Changes to a minibinder against galectin

Target, galectin: MAGVLIQNMSFKVGQTLTITGVPKPDSTNFAINIGHSPEDIALHMNPRFDAHGDQCTIVCNSFQSGSWCEEHRDNNFPFIQDKEFQIKITFTNEEFLVTLPDGSEIHFPNRQGSEKYKYMHFEGEVRIQGVEIK

Starting minibinder: QSDEEILELISQFFRRNPNGEYIDLEELRKLADNPEIRDKLEEAASRFSDDDFVIIEVEGVRLAFSPDDQ

Computed backbone of the complex, before any changes:
């Protein structure tokens, strides 16, 4: 099993999820997944250093009913291999707000519209150091 | 006494309070470097592996914690 999986820890509207981690020195990409299950991802946030034909691009999507949905892409890429980062995530019924390490923000639709998610999976070439919900 | 020891181990990397929860994955990795501690944490997870427990899996180590732990 690769990565970090956290199940049955509730992340709700009004809370802030803070993720601290370090991309591996030769990281090509990593991902943060928030949803109901491996088959039902409300936010897939995928910083790509060099992967899938992309360089220094953040790709966000959702995964529903066995399919990826419409990608959102951001070329602002405040991640550095082997350097600690902190990401903050909050959400409403309408959107996720992702605060990047440089303070810039990504807005991504909460397509499922849920007010609570209990599935978190961190994957790819990253060492996750800590996860806080408050 | 065995349960008390396990709760003390869990409290070193998982903190719950009225306003939130924190998981220190670096501390969990340090604890799990000791095979005896790793075995205790994995055994505790097998006892608490139902829908009422928070489940954390890190590099193949599966851990479970009661929502009511302090």

All structures here were computer models, and every binding outcome was predicted from them rather than measured.

1. The first variant changed the binder from L to F at position 25, D to N at 51 and V to R at 54. Helical L25 had rested on target V4, I128 and Q129, D51 had grazed target N8, and strand residue V54 had lain against target M9. Predicted affinity fell sharply. F25 reached additional target residues, but binder E26 lost its backbone hydrogen bond to target Q129. The ring may have crowded the site, and charged R54 may have suited methionine poorly.

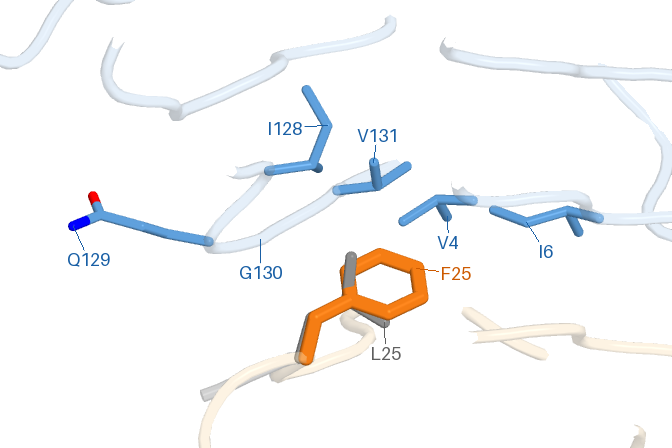
L to F at binder position 25 beside target V4, I6 and I128 to V131, with the old side chain gray, the new orange and target residues blue. Dashes in these pictures mark polar contacts in a single prediction; the description keeps to bonds found in a majority of the models.

2. Next came E to R at position 21, Y to S at 22 and D to N at 24. Along this strand, E21 had contacted target M9 and I133, Y22 had covered target G130 to E132, and D24 had brushed target Q129. The variant ranked about level, and the starting design was kept. R21 added hydrogen bonds to target S10 and Q15, perhaps offsetting the packing lost with the tyrosine.

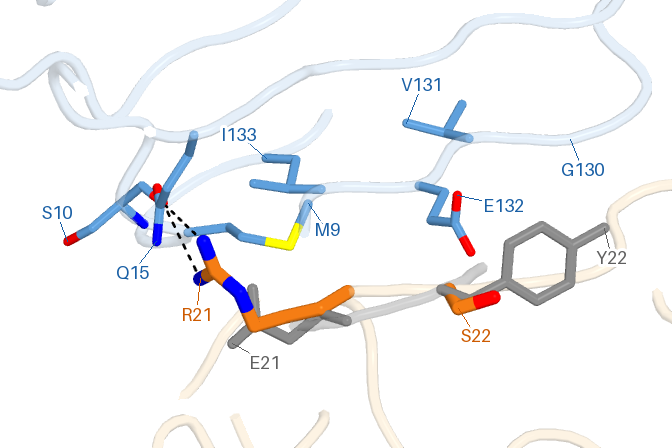
E to R at 21 and Y to S at 22, with target M9, S10, Q15 and G130 to I133.

3. The changes were E to D at position 26, E to R at 27 and V to I at 54. E26 had formed a salt bridge with target R127, E27 had no steady contact, and V54 had touched target M9. Predicted affinity rose, and this became the working design. D26 kept the bridge, while binder R29 no longer sat close to the like-charged target R127. Reduced repulsion may have helped, as may a larger hydrophobic side chain against the methionine.

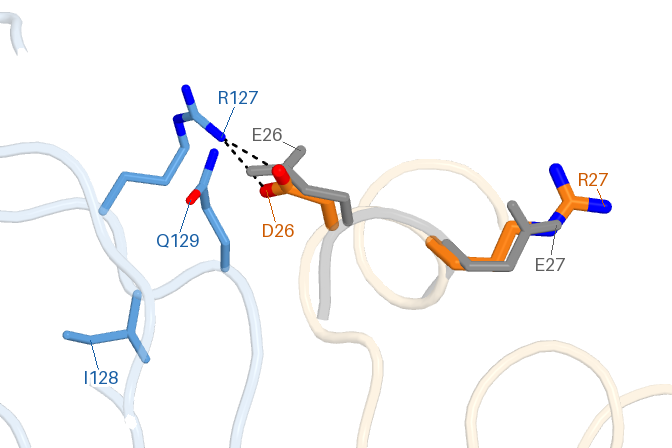
E to D at 26 and E to R at 27, with target R127 to Q129.

4. This variant combined E to Q at position 21, Y to R at 22 and D to E at 26. The old residues had met, respectively, target M9 and I133, G130 to E132, and R127 and Q129. It was far inferior by the score. R22 packed only against target E132, and binder R29 again approached target R127. Lost aromatic packing and renewed repulsion were both plausible causes.

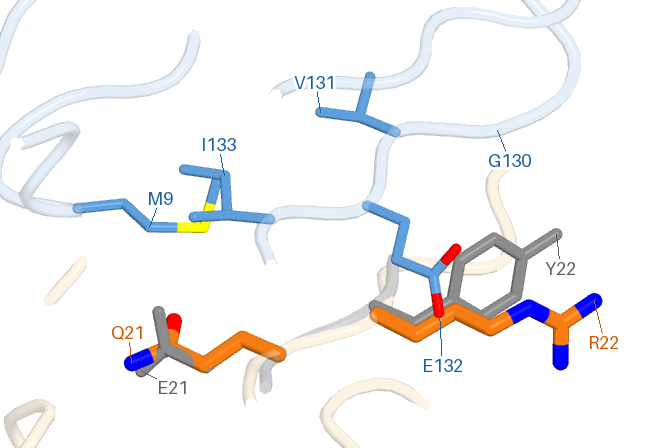
E to Q at 21 and Y to R at 22, with target M9 and G130 to I133.

5. N to P at position 19 accompanied D to E at 24 and E to R at 59. All had been marginal contacts: N19 with target I133 and K134, D24 with target Q129, and E59 with target A2 and G3. The set was computed to be highly unfavorable, and no reliable binding arrangement emerged. Such light contacts did not explain the loss, although proline could have distorted the binder's loop.

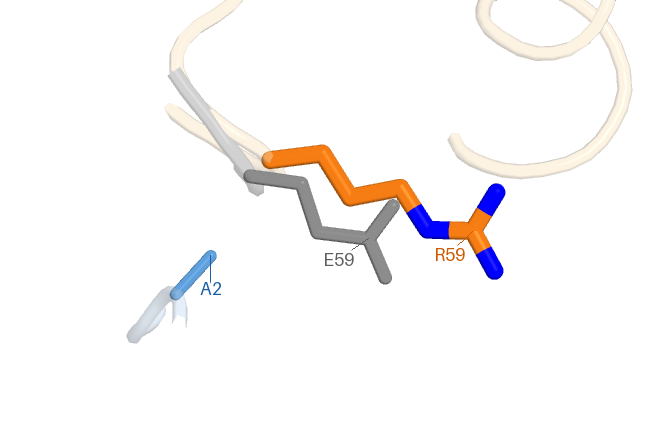
E to R at 59, with target A2.

6. The binder was changed from D to N at position 24, L to H at 25 and D to N at 51. L25 had packed against target V4, I128 and Q129, whereas the aspartates had only skimmed the target. The variant ranked much lower and could not be placed with confidence. Polar histidine probably suited the hydrophobic patch poorly, though both substitutions for L25 had come with N51, leaving the cause uncertain.

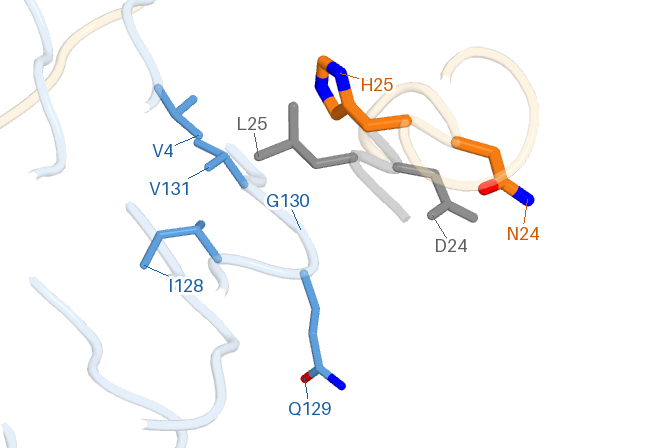
L to H at 25 and D to N at 24, overlaid on the earlier design's pose, with target V4 and I128 to V131.

7. Here the changes were Y to I at position 22, E to H at 57 and E to K at 59. Y22 had spanned target G130 to E132, E57 had paired backbones with target L5, and E59 had grazed target A2 and G3. They were predicted to destabilize the complex. H57 preserved the pairing, but I22 packed only on target E132 and K59 made no lasting contact, suggesting that reduced coverage was costly.

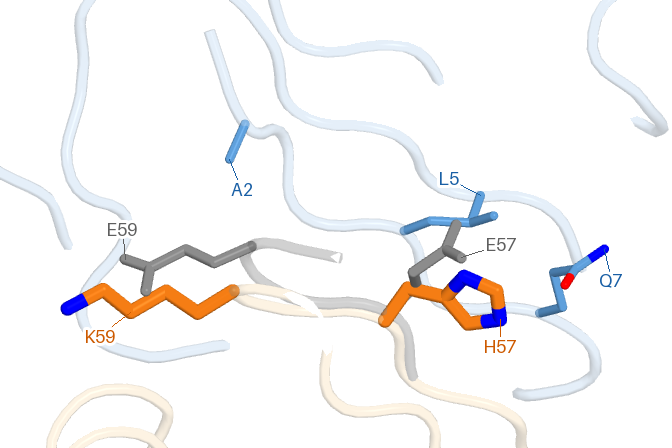
E to H at 57 and E to K at 59, with target A2, L5 and Q7.

8. I to F at position 23 was joined by D to H at 50 and I to S at 54. I23 had nestled against target I6 and M9, I54 had also met that methionine, and D50 had brushed target N8. Predicted affinity fell. F23 kept the same partners, and S54 gained a hydrogen bond to the backbone of target N8. That bond may have been poor compensation for the smaller hydrophobic surface.

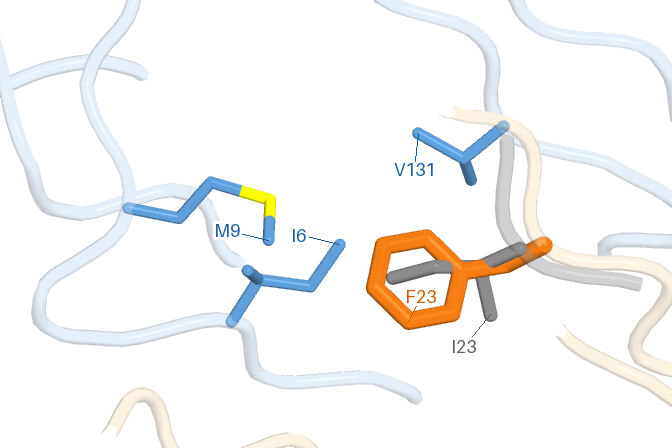
I to F at 23, with target I6, M9 and V131.

9. The next set was I to L at position 23, D to E at 24 and R to F at 29. I23 had contacted target I6, M9 and V131, D24 had skimmed target Q129, and R29 had hydrogen-bonded to the backbone of target I128. The result was strongly unfavorable, with no dependable modeled pose. Phenylalanine's side chain cannot donate that bond, and leucine favors strands less than isoleucine does; either could have mattered.

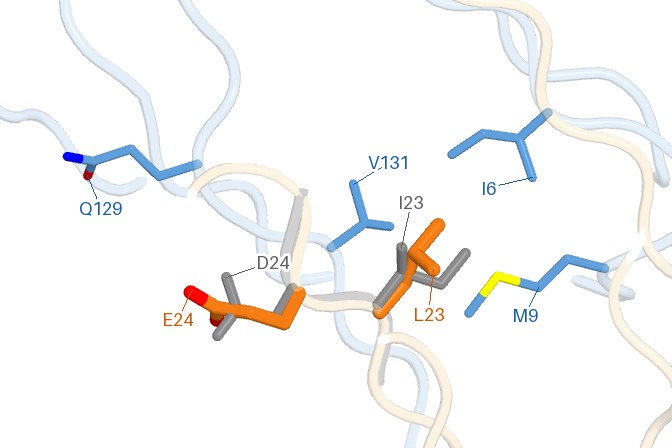
I to L at 23 and D to E at 24, with target I6, M9, Q129 and V131.

10. This variant carried D to Q at position 24, I to G at 56 and V to L at 58. D24 and I56 had lightly touched target Q129 and L5, respectively, and V58 had leaned on target V4. It ranked far lower, and its placement was uncertain. Removing two beta-branched residues and introducing flexible glycine may have loosened the binder strand that paired with the target.

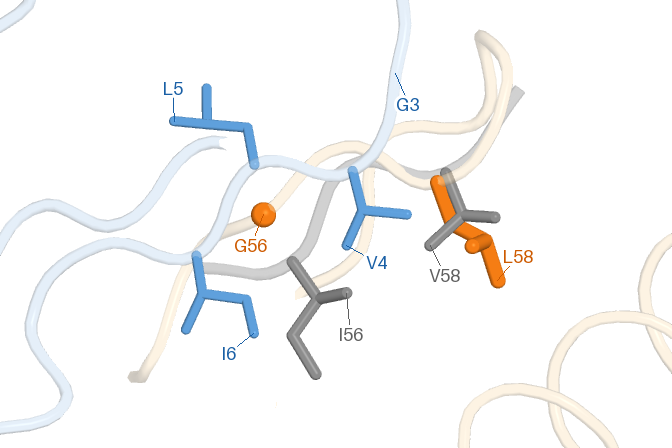
V to L at 58 and I to G at 56, with target G3 to I6.

11. G to L at position 20 came with I to T at 23 and E to R at 59. G20 and E59 had barely reached opposite ends of the target chain, while I23 had packed on target I6 and M9. Predicted affinity dropped steeply, and the model gave no trustworthy pose. Threonine retained the branching but added a hydroxyl, a likely liability between hydrophobic partners.

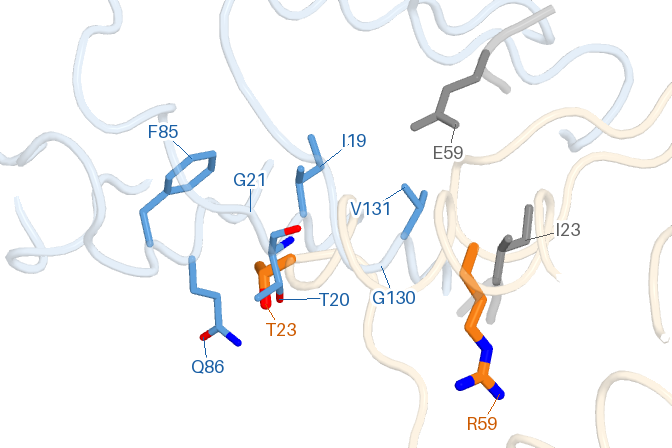
I to T at 23 and E to R at 59, overlaid on the earlier design's pose, with target I19 to G21, F85, Q86, G130 and V131.

12. The changes were E to R at position 21, D to P at 51 and I to T at 55. E21 had met target M9 and I133, D51 had grazed target N8, and I55 had paired backbones with target Q7. Superior by the score, this variant became the working design. R21 and T55 kept the earlier contacts, and the backbone of P51 hydrogen-bonded to target N8. Proline may have stiffened the loop in a useful shape, although its contribution was not isolated.

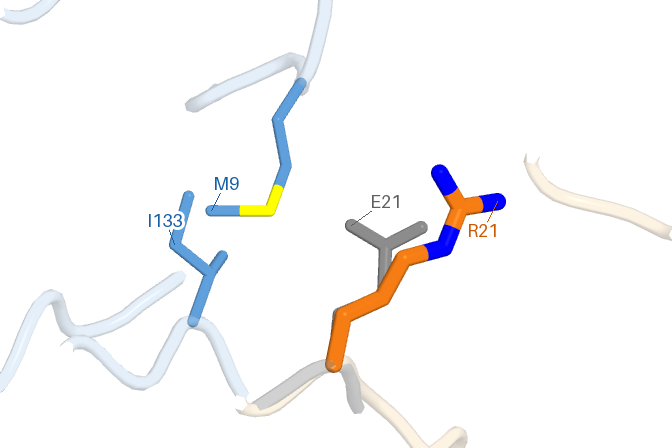
E to R at 21, with target M9 and I133.

13. N to F at position 19 was combined with D to K at 26 and F to I at 53. N19 had brushed target I133 and K134, D26 had formed the salt bridge with target R127, and the backbone of F53 had bonded to target N8. The set was predicted to destabilize the complex greatly. Contacts at 19 and 53 persisted, but the bridge vanished, making the charge reversal the likeliest cause.

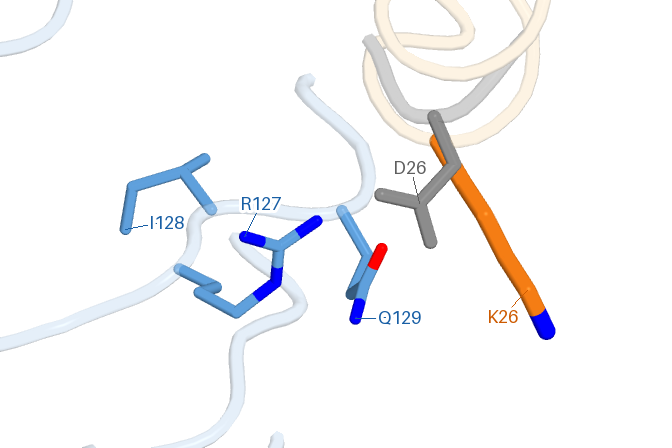
D to K at 26, with target R127 to Q129.

14. This variant changed F to L at position 14, Y to G at 22 and L to S at 63. F14 had just reached target M9, Y22 had covered target G130 to E132, and L63 had no regular contact. It ranked much lower. L14 lost touch with the target, and G22 scarcely met it. Since serine at 22 had been tolerated in variant 2, glycine's flexibility or damage to the binder's own packing may have added to the loss.

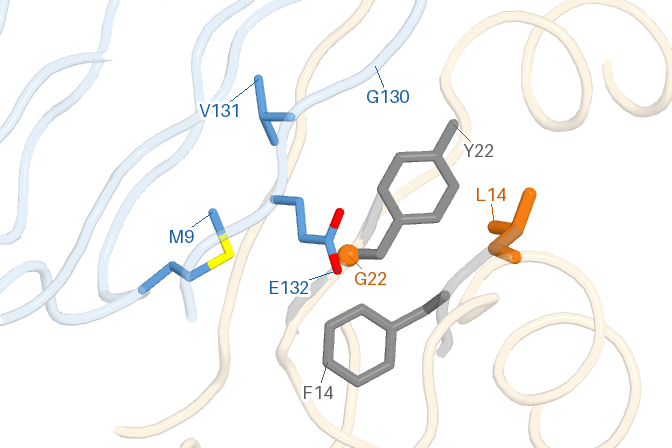
Y to G at 22 and F to L at 14, with target M9 and G130 to E132.

15. Next were N to K at position 17, R to D at 29 and I to S at 54. N17 had skimmed target E132, R29 had contacted target R127 and the backbone of I128, and I54 had rested on target M9. Predicted affinity fell heavily, with no convincing pose. Aspartate might have complemented target R127, but it could not donate arginine's hydrogen bond, and serine again removed hydrophobic bulk.

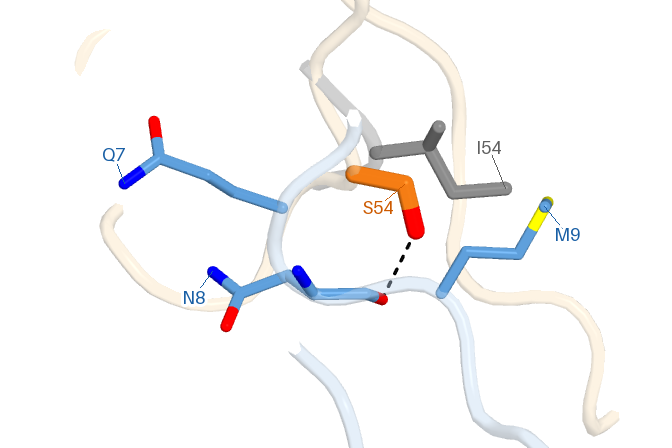
I to S at 54, with target Q7 to M9.

16. G to S at position 20 accompanied F to Y at 53 and E to D at 59. G20 had grazed target I133 and K134, the backbone of F53 had bonded to target N8, and E59 had barely met target G3. The combination was computed to be favorable and became the working design. S20 packed on target K134, and Y53 kept its bond. D59 bonded to target G3 through both backbone and side chain, and binder G60 paired with target M1. This extended pairing probably helped, despite lost packing between binder V58 and target V4.

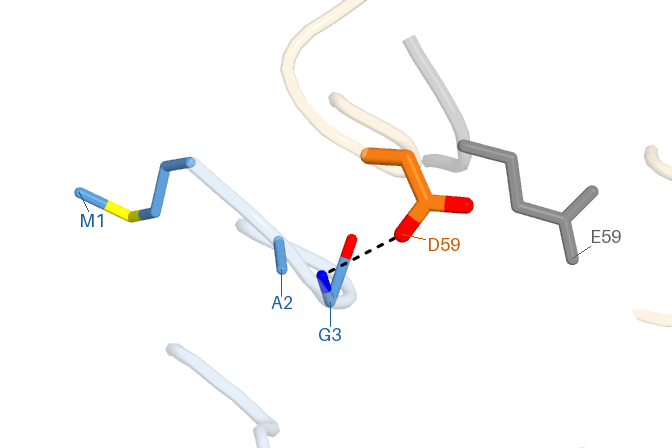
E to D at 59, with target M1 to G3.

17. The changes were S to G at position 20, Y to H at 22 and F to M at 48. S20 had lain against target K134 and Y22 against target E132, while F48 had no steady contact. The variant was markedly inferior by the score. G20 gave up the packing, and H22 retained its partner. These modest differences did not account for so large a drop.

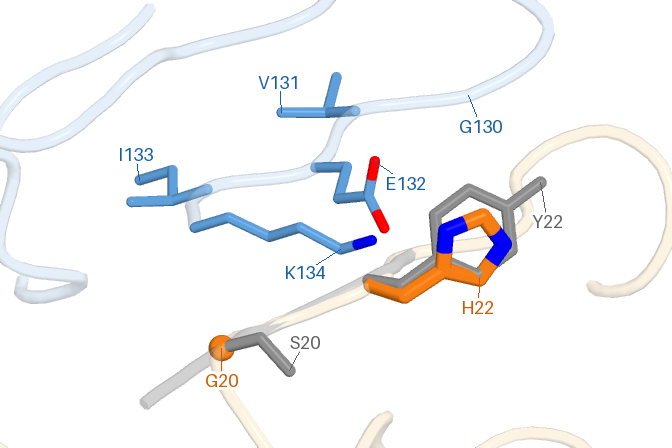
Y to H at 22 and S to G at 20, with target G130 to K134.

18. D to E at position 26, P to D at 51 and T to I at 55 restored starting residues. D26 had bridged to target R127, and the backbones of P51 and T55 had bonded to target N8 and Q7. Predicted affinity fell. The bridge and the bond to target Q7 survived, but the bond from position 51 disappeared, as did the pairing of binder G60 with target M1. Binder R29 again neared target R127, as in variant 4, suggesting that the longer acid encouraged this repulsion.

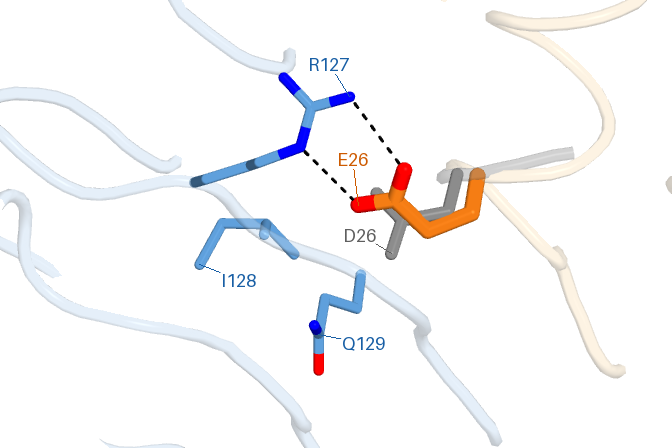
D to E at 26, with target R127 to Q129.

The best design was variant 16, which also carried the changes from variants 3 and 12. It ranked far above the start, with a confidently modeled interface.

Final minibinder: QSDEEILELISQFFRRNPNSRYIDLDRLRKLADNPEIRDKLEEAASRFSDPDYITIEVDGVRLAFSPDDQ

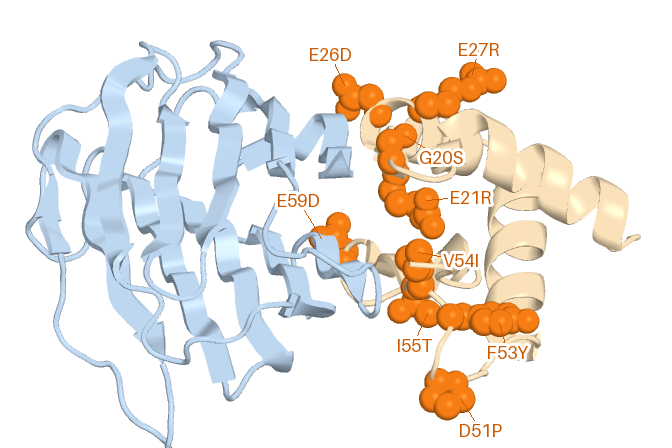
The final complex, with the target pale blue, the binder pale orange and side chains that differ from the start as orange spheres.

The predictions favored a binder that paired backbones with two target segments. Binder positions 21, 23, 25 and 26 bonded to target I133, V131 and Q129, while 55, 57, 59 and 60 bonded to target Q7, L5, G3 and M1. Between them, the hydrophobic patch of target V4, I6, M9 and I128 was best served by aliphatic side chains: binder I23, L25, I54 and I56.

Around that patch, the models favored a short acid at binder position 26 facing target R127, arginine at 29 reaching the backbone of target I128, and aspartate at 59. Tyrosine at 22, serine at 20 and proline at 51 also belonged to the preferred combination. The predictions argued against aromatic or polar replacements in the patch, positive charge at 26 or 59, and glycine in the pairing strands. Because changes always came in groups, each of these preferences remained an inference.